# Tuning a helical minibinder against a bacterial protein

The target, an unannotated bacterial protein or perhaps one domain of it: MSSDYNIIKLHEGKVVDDEAISLMQLSRICHLPPAFVVELVDEGILEPDGESASNWRFSFSVVERVKTVARFQHDLDVNLAGAALALELLDRIETLRAQLKQQ

The starting design, a 90-residue minibinder: MRLTREEAAEELEDVKWLINIAIYHEGPGEPSPELRERIERAIRAVEGSEELAPFREAARGLRRYLRVRGREEYEEAYREFARALERALA

The predicted pose of the binder on its target:
Amino acid sequence: MSSDYNIIKLHEGKVVDDEAISLMQLSRICHLPPAFVVELVDEGILEPDGESASNWRFSFSVVERVKTVARFQHDLDVNLAGAALALELLDRIETLRAQLKQQ
Amino acid sequence: MRLTREEAAEELEDVKWLINIAIYHEGPGEPSPELRERIERAIRAVEGSEELAPFREAARGLRRYLRVRGREEYEEAYREFARALERALA
Repeated sequence: MSSDYNIIKLHEGKVVDDEAISLMQLSRICHLPPAFVVELVDEGILEPDGESASNWRFSFSVVERVKTVARFQHDLDVNLAGAALALELLDRIETLRAQLKQQ
Repeated sequence: MRLTREEAAEELEDVKWLINIAIYHEGPGEPSPELRERIERAIRAVEGSEELAPFREAARGLRRYLRVRGREEYEEAYREFARALERALA
């Protein structure tokens, strides 16, 4: 049974379970090696639920974040620490832009 | 649940990666309860199906992985499983 099938099976109430995906699913969706995703977790860029890689659960929303990190490394030739900083700065820029629109 | 050959290949590849990652993070050793259960399901699926006979050597490797004790023995059993899977997929 394909792991993609589990994304369609929704539970009541809590959004996280409705969008939860596994390490191997995330790797396949992003077309990146599982080892790369593990490095993102080890660096703190991703924070899945679960105690070990075999039961990690990621929000589906992290797919775009994973792709962004991979692009930073490719386009900017930065290590993961640099990619993490860039993500933090982008998050902060988004927050500031949202605050400016309230003006 | 009866797996197709393609589904079994995918599940065994997933199991291979999860064991590798566990060794990387925790060192060679007894798998977590969740990983052990997943390994056991994969073994039963392969052994219960004539269509999955090409994967039986890999399943035997996983059984040895579940039985061994000692860091070096866990790592050796993993490599044996991985090589058997590679042969079955070739």

The site on the target has a helical part, with hydrophobic L23, M24, P34, A35 and V38 and charged R28 and D42. It also takes in a loop made of S52, A53, S54 and N55.

Every structure and verdict here comes from computation, with no affinity measured. Each trial mutates the best binder so far, which I call the reference.

## The binder's loop and helix 2

The first trial is S32→T, in a binder loop. The starting design has no reliable placement on the target, so S32 has no known partner. Here's my read on the prediction: probably a loss in affinity. The variant can't be placed reliably either, leaving no contacts to explain the drop.

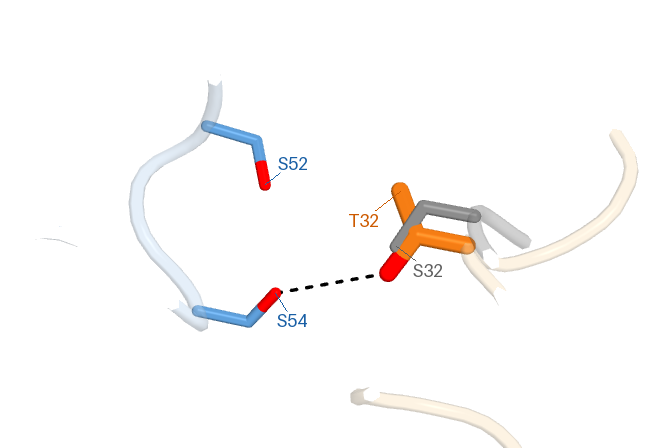
S32→T near target S52 and S54, with the old side chain in gray, the new one in orange and target residues in blue. These views use one predicted model apiece and draw its polar contacts as dashes; only those that persist from model to model count as bonds in the text.

Next is A42→L in helix 2, again with no known partner. With this mutation, the complex is predicted to form far more readily, and the variant becomes the reference. The binder now has a defined position, yet L42 makes no consistent contact with the target. The larger side chain may act indirectly, by steadying the binder's own fold.

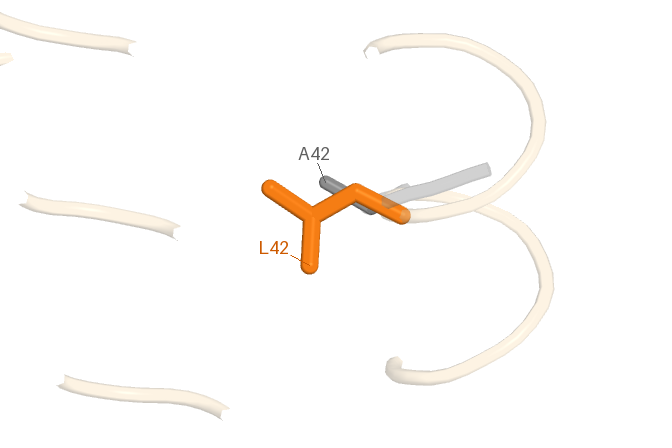
A42→L, with no target residue close enough to draw.

## Helix 1 and the target's helical surface

This trial pairs R2→P, at a loop position with no lasting target contact, with W17→F in helix 1, where tryptophan rests against target M24 and P34. Following these mutations, the modelled binder holds the target more strongly, and both carry forward. F17 meets target L23, P34, A35 and V38, while binder I21 loses touch with target V38 and A53. The smaller ring plausibly fits this hydrophobic patch better, though P2, still off the interface, could also contribute.

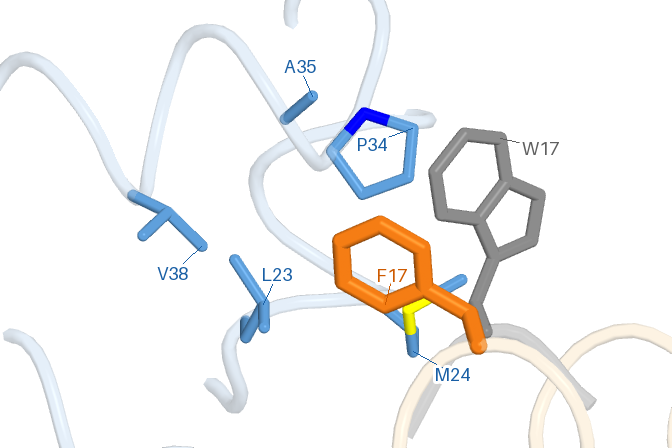
W17→F among target L23, M24, P34, A35 and V38.

Now come D14→A and E34→N. In helix 1, D14 touches target M24 and forms a salt bridge with target R28; in helix 2, E34 lies against target N55. Under these mutations, the predicted interface becomes much weaker, and the binder loses its defined position. Alanine cannot make the salt bridge, a likely cost, but the mutations aren't tested separately.

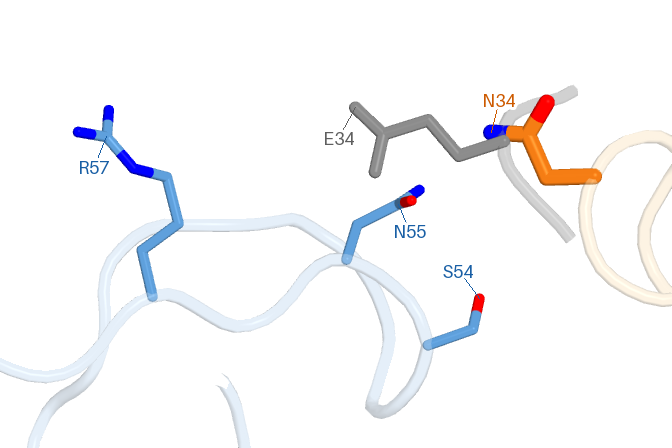
E34→N beside target S54, N55 and R57.

D14→Y replaces the same R28 partner, together with H25→K in helix 1, where histidine touches target V38 and hydrogen-bonds to target D42. Per the model, the pair probably impairs recognition severely. No dependable placement emerges. Tyrosine, like alanine, lacks the negative charge that suits R28, though the change at 25 may share the blame.

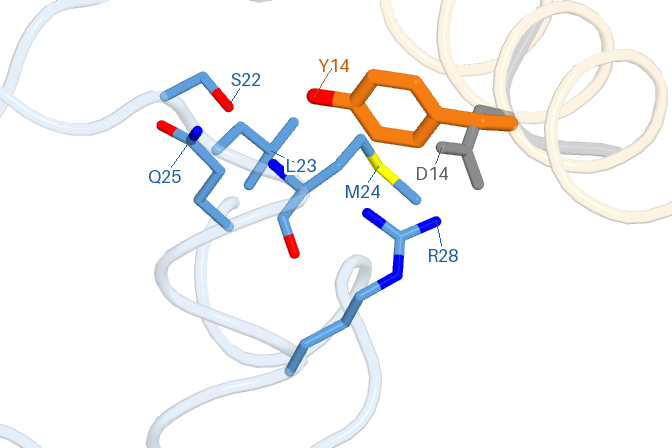
D14→Y overlaid on the earlier pose, near target M24, Q25 and R28.

The next trial combines H25→K, at that V38 and D42 contact, with E10→D, which shortens helix 1's other salt bridge partner for target R28. One would expect this variant to bind far more weakly than the reference. K25 keeps the V38 contact and even forms a salt bridge with D42, but D10 no longer holds on to the target. Aspartate may have the charge without the reach, and the new salt bridge doesn't rescue the pair.

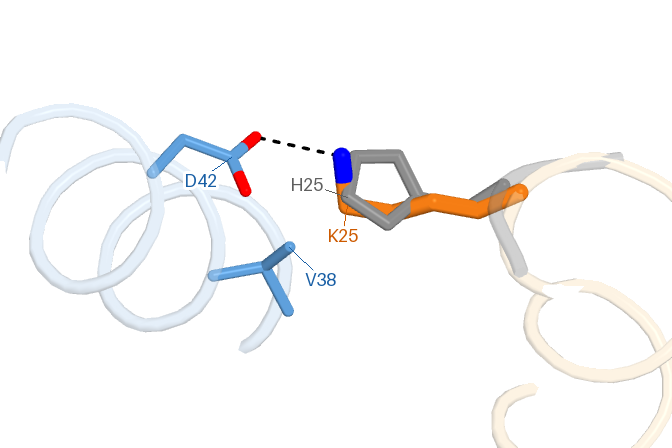
H25→K beside target V38 and D42.

F17→I and H25→G replace the ring on the target's hydrophobic patch and the histidine beside target D42. My read on the prediction: probably a large loss in affinity. The binder finds no clear position. Isoleucine lacks a broad, flat face, while glycine gives up the hydrogen bond and tends to loosen helices, so either could be responsible.

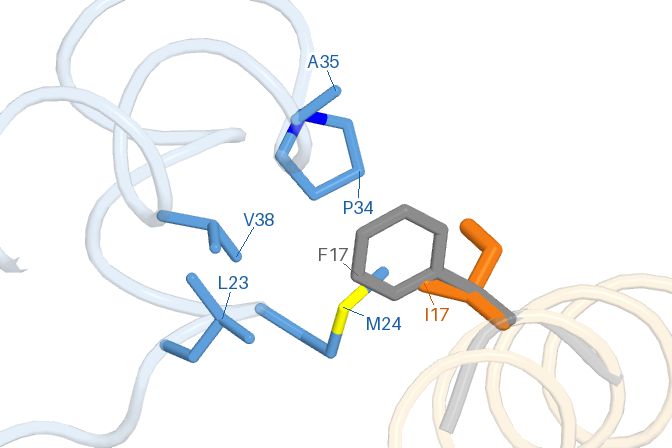
F17→I overlaid on the earlier pose, among target L23, M24, P34, A35 and V38.

Another trial changes the same contacts with F17→I and H25→K. If the binder takes both, the complex is expected to form far less readily. Its placement is again uncertain. Since K25 appeared in a placed complex when F17 was present, I suspect the missing ring, without being able to clear the lysine.

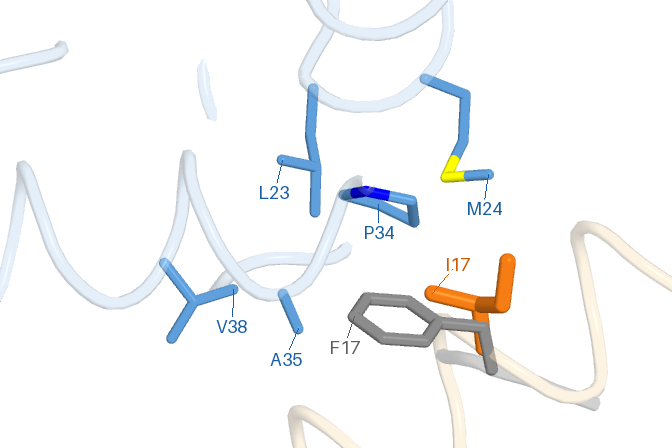
F17→I from this pairing, overlaid on the earlier pose near target L23, P34 and V38.

E10→D now goes with F17→W, altering the R28 salt bridge and the ring on the hydrophobic patch. Following these mutations, predicted binding is much weaker. D10 again loses its hold, and W17 returns to target M24 and P34, giving up L23, A35 and V38. Binder I21 regains target V38 and A53, while binder L18 leaves A53. The bulkier ring seems to seat the helix differently, but its effect can't be separated from the lost salt bridge.

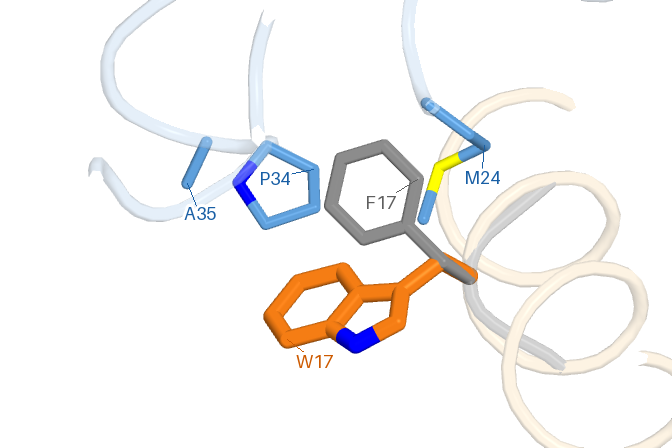
F17→W near target M24, P34 and A35, with the old binder overlaid on the new pose.

## Helices 1 and 3, away from the contact surface

I19→V trims a helix 1 residue with no regular target contact. Under this mutation, the modelled interface is about as strong as before, and the reference stays. V19 is also off the interface, where losing one carbon apparently matters little.

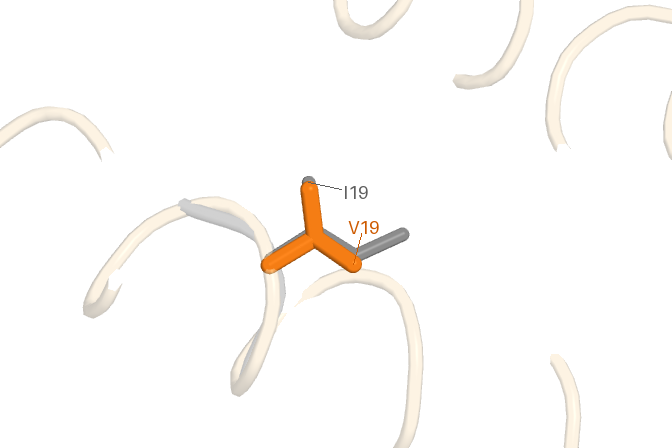
I19→V, with no target residue in range.

K16→F in helix 1 and G61→Y in helix 3 also change residues without lasting target contacts. Per the model, they probably damage recognition badly. The binder can no longer be placed with confidence. Interface contacts don't explain this; the added bulky rings might disturb the binder's own packing.

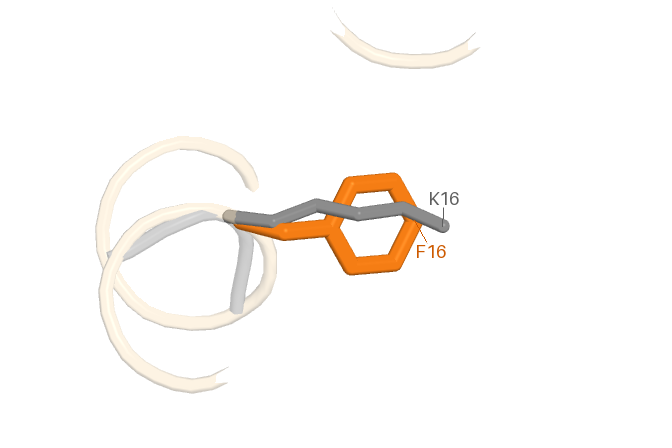
K16→F overlaid on the earlier pose, with no target residue in range.

## The target's loop and its neighbors

L35→Y changes a helix 2 residue that leans on target S54. One would expect this variant to bind about as tightly as the reference, which is kept. Y35 still meets S54, while binder S32 moves its hydrogen bond from target S54 to N55 and binder E34 loses N55. There seems to be room for a ring, with no net benefit here.

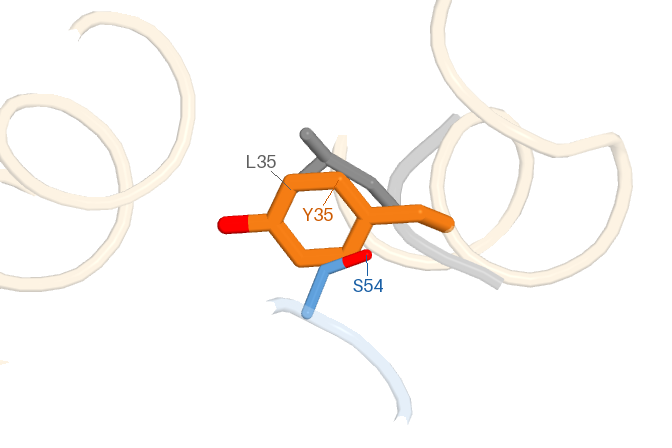
L35→Y against target S54.

E10→R reverses a charge paired with target R28, and E34→D shortens the binder residue against target N55. My read on the prediction: probably a loss in affinity. D34 keeps its contact and adds a hydrogen bond to N55, but R10 puts a positive charge next to R28. Trading attraction for repulsion is the likelier cause.

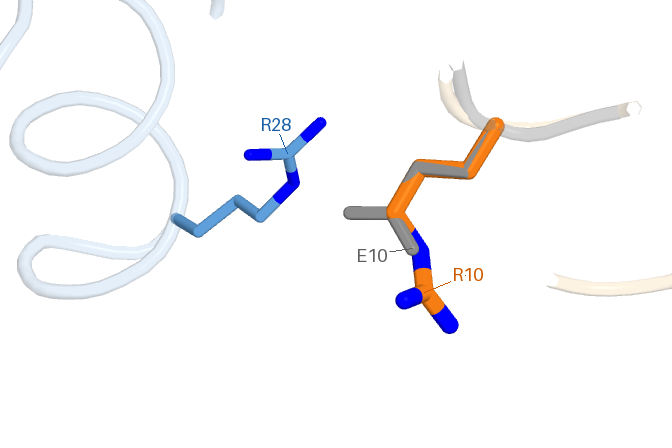
E10→R beside target R28, with the old binder overlaid on the new pose.

Next are P28→T, in the binder's loop with no consistent target contact, and L35→F, at the S54 contact. With these mutations, the complex is predicted to form more readily, making this the new reference. F35 rests on S54, T28 stays off the interface, and binder S32 switches its hydrogen bond to target N55. Tyrosine produced that switch too, without a gain, so the contacts don't settle whether the phenylalanine or the altered loop helps.

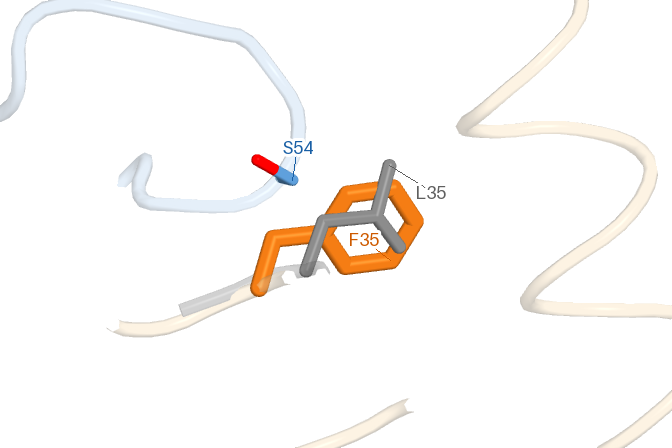
L35→F against target S54.

Back in helix 1 come F17→L and I21→A. In this reference, F17 touches target L23, M24, P34, A35 and V38, and I21 touches A53 in the target's loop. Following these mutations, the binder is expected to bind much more weakly. It has no dependable position, plausibly because both mutations remove hydrophobic surface from the same helix face.

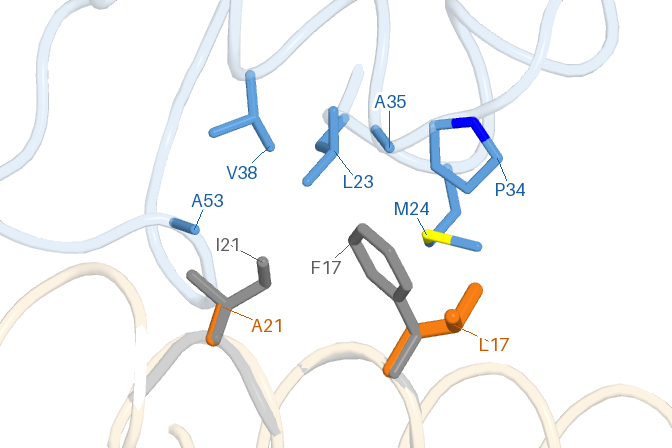
F17→L and I21→A overlaid on the earlier pose, near target L23, M24, P34, A35, V38 and A53.

S32→Q and F35→T change the residues that hydrogen-bond to target N55 and lean on target S54, respectively. Under these mutations, the predicted interface becomes far weaker. T35 still touches S54 and adds a hydrogen bond, but Q32 loses N55 and only grazes target E51, S52 and S54. Glutamine may be too long for serine's role, and a new hydrogen bond may not replace a large hydrophobic side chain.

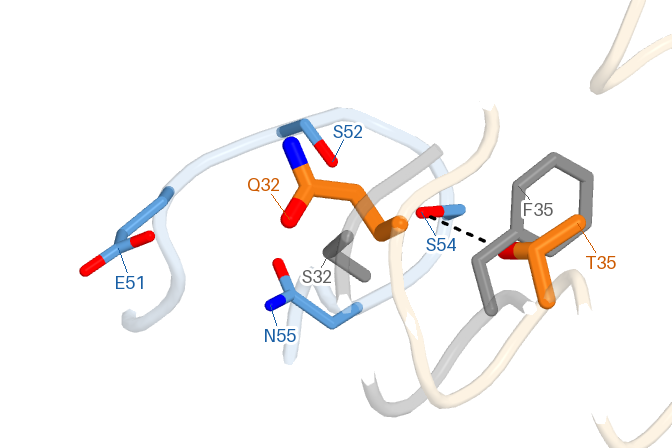
S32→Q and F35→T near target E51, S52, S54 and N55.

## The whole interface

The best design carries R2→P, W17→F, P28→T, L35→F and A42→L. It is predicted to bind far better than the start, with a confidently modelled interface.

Its sequence: MPLTREEAAEELEDVKFLINIAIYHEGTGEPSPEFRERIERLIRAVEGSEELAPFREAARGLRRYLRVRGREEYEEAYREFARALERALA

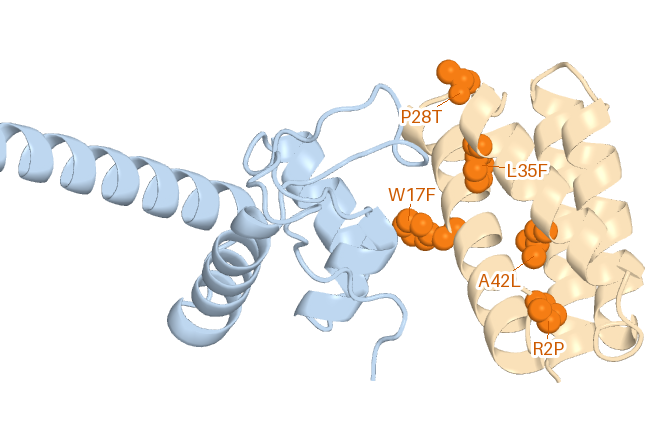
The final complex, with the target in pale blue, the binder in pale orange and mutated side chains as orange spheres.

The predictions favor a binder whose helix 1 lays phenylalanine 17 on the target's L23, M24, P34, A35 and V38 patch. Alongside it, they favor acidic E10 and D14 facing target R28, and H25 reaching target V38 and D42.

At the target's loop, binder L18 and I21 cover A53, and E26 touches S52 and hydrogen-bonds to the A53 backbone; L18 and E26 were never varied. Small, polar S32 and the longer E34 meet target N55, while a large side chain at 35, phenylalanine in the best design, covers target S54. Behind the interface, leucine at binder position 42 gives the clearest gain from a single mutation.

The predictions disfavor variants that shorten or reverse the charge at 10, neutralize 14, replace F17 or H25, enlarge S32, shrink 21 or 35, or add rings at 16 and 61. Most of that evidence comes from paired mutations, so the individual preferences remain inferences.